Mutating a nanobody against a polyketide cyclase / dehydrase and lipid transport protein

The target, a polyketide cyclase / dehydrase and lipid transport protein: MKDSRIDVVDETFVDAPPAVIRERVGDEAWAQQVWPHVRREVVRDRGVKGIRWAVTGQVSGEMEVWIEPWWDGAIVHHYLRGHRQPGAPRDVATRHTLRWKRAVHGLKDGLEGNSL

The starting nanobody, numbered sequentially rather than by an antibody scheme: QVQLQESGGGLVQAGGSLRLSCAASGGDISDYNMAWFRQAPGKAREFAAGINAEDGSTDYEDSVKGRFTISRDNAKNTMYLQMNSLKPEDTAVYYCAAQFGPWRIDLSDQSIFRYWGKGTQVTVSS

The two are predicted to dock like this:
């Protein structure tokens, strides 16, 4: 029971307008590449503010992305909360976090273009 | 970017009332979960009252329930704490806190909140 609990939390600044970030996170091809280990069903869509999904697959629970405006960009909040399912890797949370960090940093580089 | 400034603290006799204000700038408070925490001398900071961004629902620590009322005025970008029937044990520094989120969170978990005011002293004399 306690060994299956998943609680991933991340906050990353992206130097891009919230609407641009939201469009990228909402792109199905992008989302499938970042989160191939779960199926996503939209529970709450707040447009430019973000989105919450119910997830199933290797993790059963909720996944969220929220976009907080911050000066010339945004703080992107990411949550995955739930339980690791039978047959999923024991390190699913670590793998999820690494996938997310790579994805959001790749988003920063592509959207921030002139900042590198 | 969000900045919070408390005001309205002071010295008041037991049984009296005060109204605390938390003025926000750099963000629209209608998008933020907000709360009041308080810290008495020599004690850990504790939750007093909170209000959710999503639906405006409120939560109160048991010792203040019925005496304190949290509210907000989105047009003035300000949150309030109306404190009635004050007791000496309400003496503390009161902090307002804010966390972005268009849905419900555990308002009593101070580790969730990114933005904090500097605090305002409330002293209740016997």
């Amino acid at each position: 029971m306690k060994d299956s609990r998943i609680d991933v939390v991340d906050e990353t600044f992206v130097d891009a307008p919230p609407a641009v970030i939201r469009e990228r996170v909402g792109d199905e091809a992008w989302a499938q590449q970042v989160w191939p280990h779960v199926r996503r069903e939209v529970v709450r869509d707040r447009g430019v503010k973000g989105i919450r999904w119910a997830v199933t697959g290797q993790v059963s629970g909720e996944m969220e992305v929220w976009i907080e405006p911050w000066w010339d960009g945004a703080i992107v909040h990411h949550y995955l909360r739930g339980h690791r399912q039978p047959g999923a890797p024991r390190d699913v949370a670590t793998r999820h976090t690494l996938r997310w960090k790579r994805a959001v940093h790749g988003l920063k580089d592509g959207l921030e273009g002139n900042s590198l | 970017q969000v900045q919070l400034q408390e005001s309205g603290g002071g010295l008041v006799q037991a049984g009296g009332s005060l109204r605390l204000s938390c003025a926000a700038s750099g963000g629209d408070i209608s998008d933020y979960n907000m709360a009041w925490f308080r810290q008495a001398p020599g004690k850990a900071r504790e939750f007093a009252a909170g209000i959710n961004a999503e639906d405006g629902s409120t939560d109160y620590e048991d010792s203040v329930k019925g005496r304190f009322t949290i509210s907000r005025d989105n047009a003035k970008n300000t949150m309030y704490l109306q404190m009635n029937s004050l007791k000496p044990e309400d003496t503390a520094v009161y902090y307002c806190a804010a966390q972005f989120g268009p849905w419900r969170i555990d308002l009593s978990d101070q580790s969730i909140f990114r933005y904090w005011g500097k605090g305002t002293q409330v002293t209740v004399s016997s």

All structures and binding outcomes described here are computational predictions, not measurements.

Trial 1. The mutation was W103→R in the binder's CDR3, where the tryptophan had packed against target E64 and W66. Relative to the starting design, it raised predicted affinity, and the variant became the current lead. The arginine formed a salt bridge with target D7 and lay against Y79, although it also came close to the positive charge of R81. Pairing with an acidic residue probably outweighed that repulsion and the lost tryptophan packing.

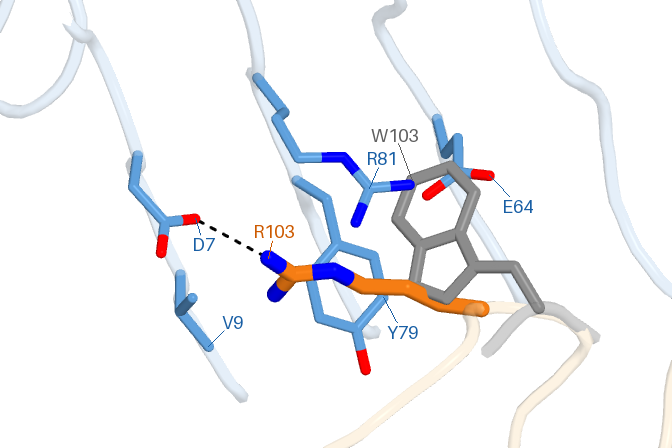
W103→R near target D7, E64, Y79 and R81, with the old binder laid onto the new pose, the old side chain gray, the new one orange and target residues blue. Dashes in these pictures mark polar contacts in a single prediction; the text goes by what most predictions agree on, which may be fewer bonds.

Trial 2. Y115→F removed the hydroxyl from a CDR3 tyrosine that had hydrogen-bonded to target E68 and packed on E68 and W70. This was very harmful to predicted binding, and the tyrosine stayed. The phenylalanine kept only the W70 contact, and binder Y32 also lost its packing on E68. New contacts elsewhere, including a salt bridge from binder R114 to E68, did not compensate. The hydroxyl likely helped to organize the binder around this glutamate.

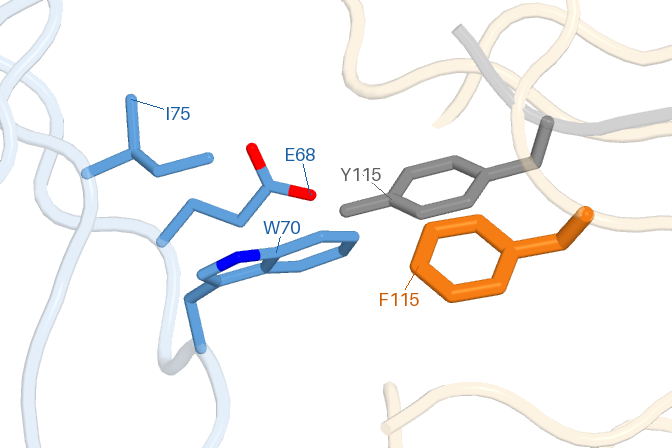
Y115→F beside target E68, W70 and I75.

Trial 3. F100→H + R103→W changed two CDR3 residues. F100 had rested on target W66, I67, E68 and H77, while R103 had paired with D7 and packed on Y79. The combination was predicted to reduce affinity sharply and was dropped. The complex could no longer be modelled with confidence. Tryptophan at 103 had been tolerated in the starting design, which casts suspicion on the smaller, more polar histidine, but that mutation was not tested alone.

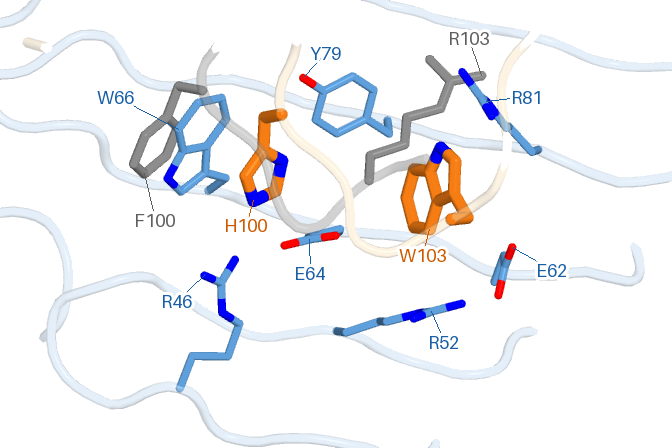
F100→H + R103→W, with target E64, W66, Y79 and R81 among the residues drawn.

Trial 4. Q99→K + I105→F altered CDR3 positions that had made little contact: Q99 only grazed target E11, and I105 touched nothing consistently. The variant was predicted to bind more strongly than the current lead and replaced it. K99 formed a salt bridge with E11, F105 packed on target Y79, and the backbone of binder P102 gained a hydrogen bond to target R52. Both the charge pair and the ring packing were plausible gains, though their shares could not be separated.

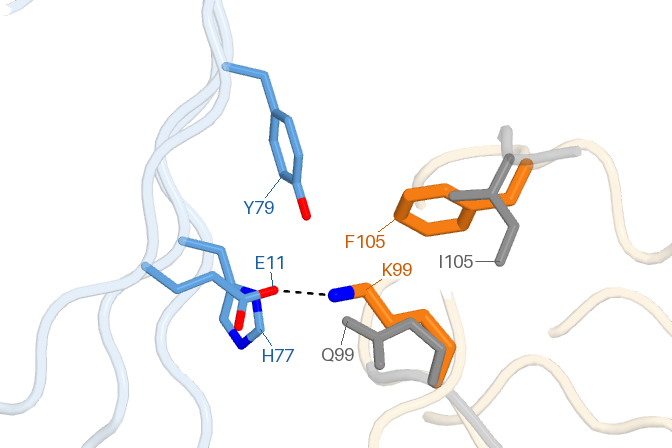
Q99→K + I105→F with target E11, H77 and Y79.

Trial 5. G101→Q added a side chain at a CDR3 position that had no stable contact with the target. The prediction suggested much poorer binding, so glycine was retained. The glutamine merely brushed target R46 and W66. These contacts did not explain so large a loss; perhaps the loop needed glycine's small size or backbone freedom between F100 and P102.

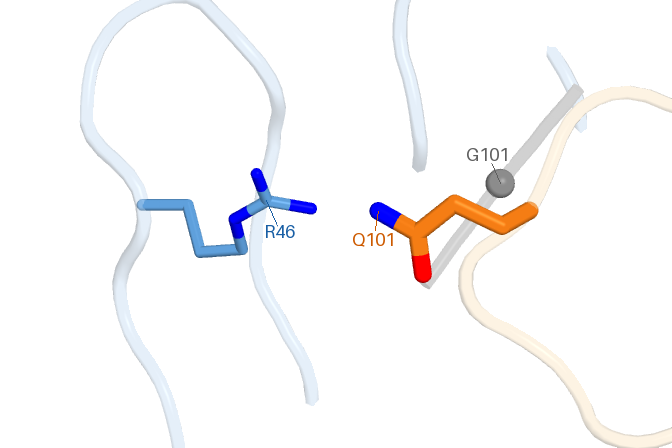
G101→Q near target R46.

Trial 6. Next came R103→W + R114→K, both in CDR3. In the current lead, R103 paired with target E64 rather than D7 and packed on Y79, while R114 bridged to E11 and lay against I75. Together the mutations lowered predicted affinity, and neither was kept. W103 packed on E64, Y79 and R81, and K114 only skimmed W70 and I75. Both positions had given up their salt bridges, so either could have caused the decline.

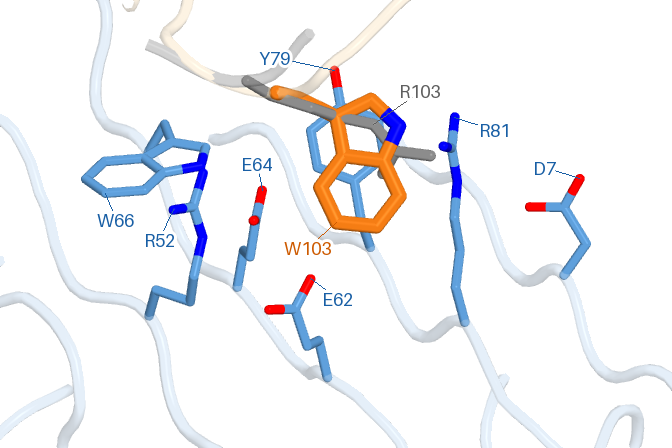
R103→W among target D7, E64, W66, Y79 and R81.

Trial 7. N52→Y + R114→W combined a CDR2 position with no persistent target contact and the CDR3 arginine that engaged target E11 and I75. The pair benefited predicted binding and became the current lead. Binder Y52 still made no steady contact, but W114 packed on E11, I75 and H77, and the backbone of binder R104 gained a hydrogen bond to target R81. With K99 already paired to E11, a broad ring may have been more useful at 114 than another positive charge. An indirect contribution from Y52 remained possible.

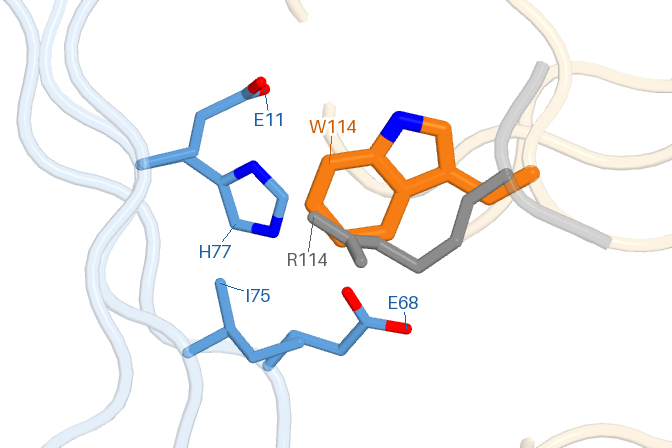
R114→W with target E11, E68, I75 and H77.

Trial 8. G101→Q was tried on the new lead, where the glycine again had no lasting target contact. The modelled effect was a large drop in affinity, and the mutation was discarded. This time the glutamine hydrogen-bonded to target Y79 and packed against it, while binder R103 gained packing on E64. A loss in both backgrounds, even with added contacts, strengthened the inference that the loop's shape depended on glycine.

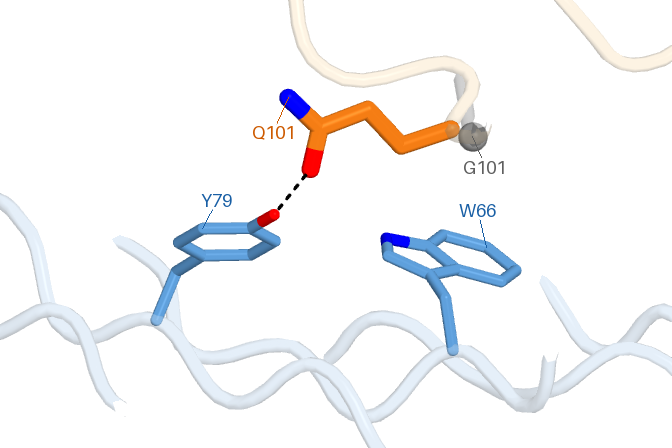
G101→Q beside target W66 and Y79.

Trial 9. R104→L + Y115→Q replaced the CDR3 residue whose backbone bonded to target R81 and the tyrosine that engaged E68 and W70. The variant was expected to bind far less strongly than the current lead and was set aside. L104 hardly reached R81, and Q115 retained only a glancing contact with W70. Glutamine can donate hydrogen bonds, but it apparently lacked the ring's reach and packing surface. Losing the backbone bond at 104 may have added to the cost.

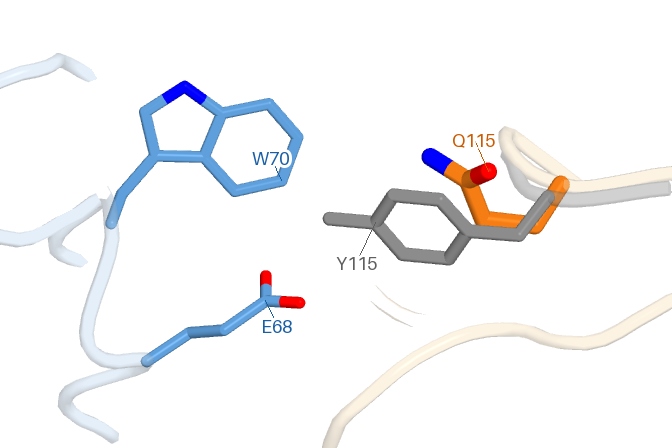
Y115→Q near target E68 and W70.

Trial 10. P102→G removed a CDR3 proline that had packed on target W66 and made a backbone hydrogen bond to target R52. The calculation pointed to much weaker binding, and proline was kept. No reliable binding pose emerged. Glycine could in principle make the same backbone bond, so the proline probably mattered for its ring, which both restrained the loop and rested on W66.

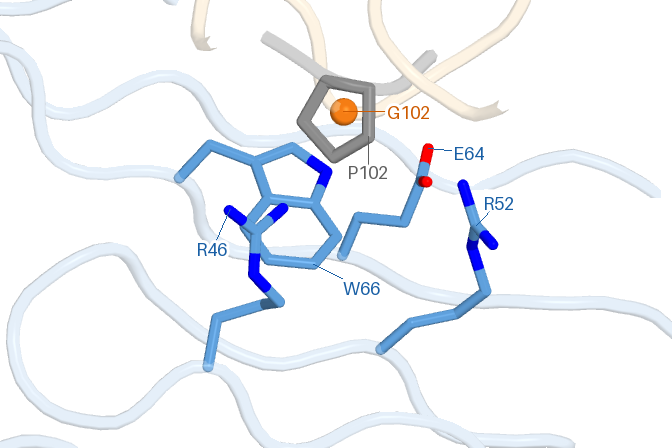
P102→G, with the variant laid onto the earlier design's pose, near target R46, R52, E64 and W66.

Trial 11. In R103→F + W114→R, the CDR3 arginine being replaced had paired with target D7 and packed on Y79 and R81, and the tryptophan had covered E11, I75 and H77. Predicted affinity fell steeply against the current lead, which stayed in place. F103 preserved the packing but could not form the salt bridge. R114 regained its pairing with E11 without covering H77, and binder R104 lost its backbone bond to R81. Both mutations undid features of earlier gains, and both may have contributed.

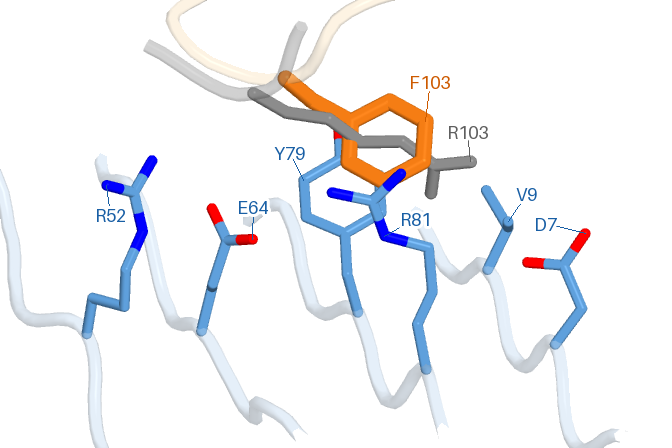
R103→F with target D7, V9, Y79 and R81.

Trial 12. K99→R + R103→F changed the CDR3 residues that formed salt bridges with target E11 and D7, respectively. This was strongly detrimental to modelled binding and was not carried forward. R99 maintained the bridge to E11, whereas F103 again packed on Y79 and R81 without pairing with D7. The missing charge at 103 was the likelier cause, even though removing it also relieved the like-charge approach to R81. A poorer fit of arginine at 99 could not be excluded.

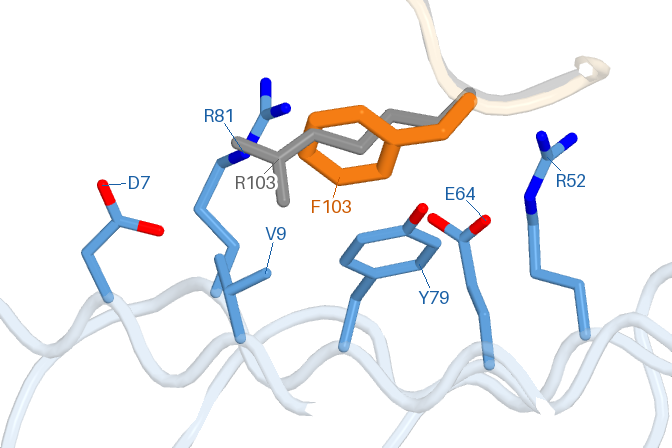
R103→F near target D7, E64, Y79 and R81.

Trial 13. R104→N + Y115→W revisited the CDR3 backbone contact with target R81 and the tyrosine on E68 and W70. The prediction was a major reduction in affinity, leaving the current lead unchanged. N104 scarcely touched R81. W115 still hydrogen-bonded to E68 and packed on W70, but it lost the packing on E68. Binder F100 also came off target H77, while binder E54 gained packing on target R44. The bulkier ring may have displaced its neighbors, although the mutation at 104 could equally have been responsible.

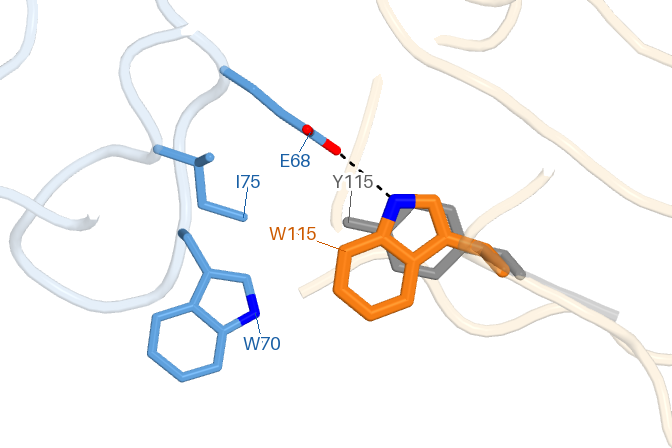
Y115→W beside target E68, W70 and I75.

Trial 14. E54→D + K99→E shortened a CDR2 glutamate that had bridged to target R44 and R52, and reversed the charge of the CDR3 lysine paired with E11. The variant was computed to bind much more weakly than the current lead and was rejected. Its position on the target was uncertain. A glutamate at 99 would be expected to repel E11, and the shorter aspartate might not have reached both arginines, but neither effect was isolated.

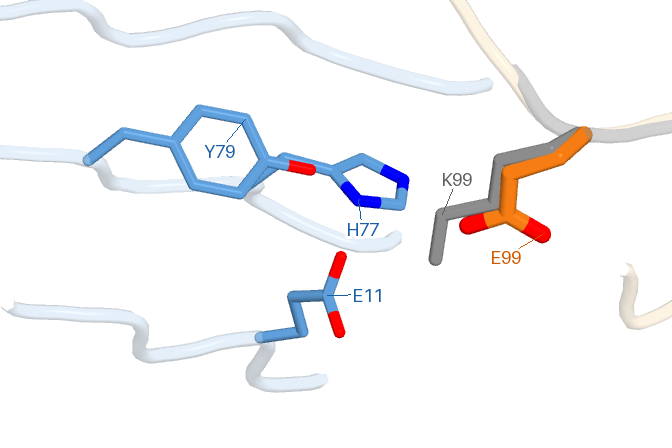
K99→E, with the variant laid onto the earlier design's pose, near target E11, H77 and Y79.

Trial 15. K99→Y + R103→Y put tyrosines in place of the CDR3 partners of target E11 and D7. Modelling indicated far poorer binding, so both basic residues were retained. There was no trustworthy pose from which to read new contacts. Tyrosine can hydrogen-bond to a carboxylate but offers no positive charge, and giving up both salt bridges at once was the probable problem.

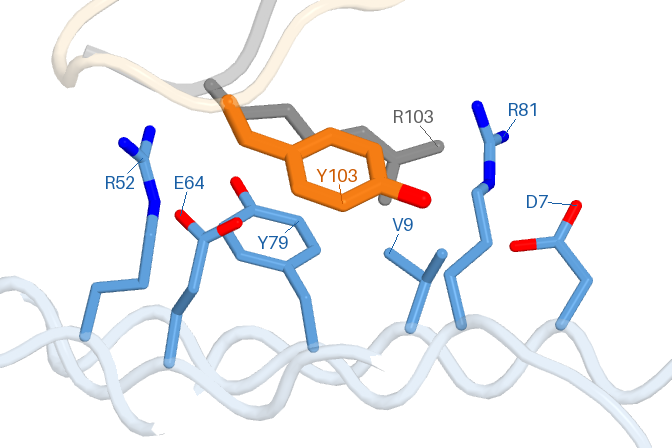
R103→Y among target D7, V9, E64, Y79 and R81.

Trial 16. Y32→S + P102→R replaced a CDR1 tyrosine that had hydrogen-bonded to and packed on target E68, along with the CDR3 proline that contacted target W66 and R52. These mutations greatly lowered predicted affinity and were not adopted. The binder could not be placed confidently. Serine was probably too short to reach E68, while arginine would have loosened the loop and brought positive charge near target R46 and R52. Either could have been enough.

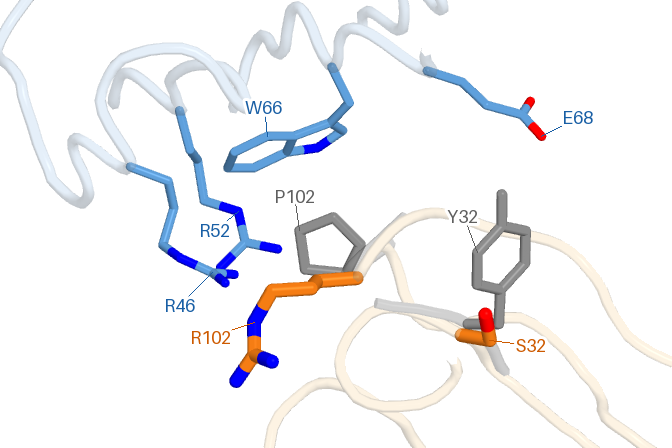
Y32→S + P102→R, with the variant laid onto the earlier design's pose, near target R46, R52, W66 and E68.

The best design overall was the lead from trial 7, carrying N52→Y + Q99→K + W103→R + I105→F + R114→W. It was predicted to bind far better than the starting nanobody, with a confidently modelled interface.

Its sequence: QVQLQESGGGLVQAGGSLRLSCAASGGDISDYNMAWFRQAPGKAREFAAGIYAEDGSTDYEDSVKGRFTISRDNAKNTMYLQMNSLKPEDTAVYYCAAKFGPRRFDLSDQSIFWYWGKGTQVTVSS

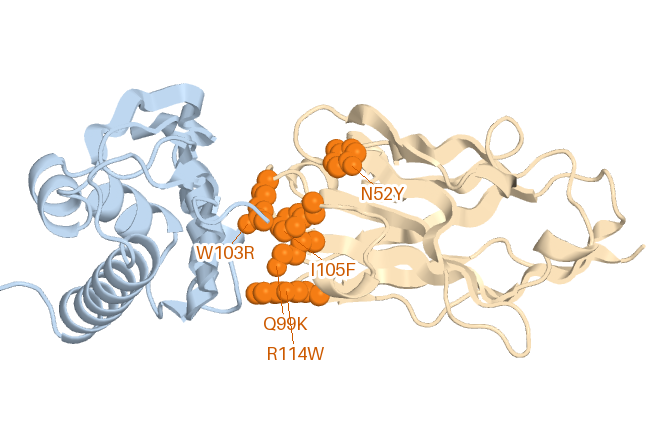
The whole final complex, with the target pale blue, the binder pale orange and side chains that differ from the start shown as orange spheres.

The predictions favored a binder that covered the target's strands mainly with CDR3, combining aromatic packing with matched charges. They favored positive side chains at binder positions 99 and 103, with lysine facing target E11 and arginine reaching D7 or E64. Rings suited the surface alongside: F100 on target W66, I67, E68 and H77, F105 on Y79, and W114 on E11, I75 and H77. Target E68 took hydrogen bonds from binder Y32 and Y115, and the hydroxyl of Y115 appeared especially important. At the edges, binder D31 paired with target R46 and K49, binder E54 with target R44 and R52, and framework Q1 met the loop residues W70 and W71, though none was tested individually.

The clearest things to avoid, by these predictions, were single mutations that removed the Y115 hydroxyl, put glutamine in place of G101 or took away the P102 ring. Evidence from paired mutations also argued against aromatic residues at 103, a negative charge at 99, and replacing R104, whose backbone bonded to target R81. Added contacts did not by themselves improve predicted binding, and the favored designs all preserved the F100–G101–P102 stretch of CDR3.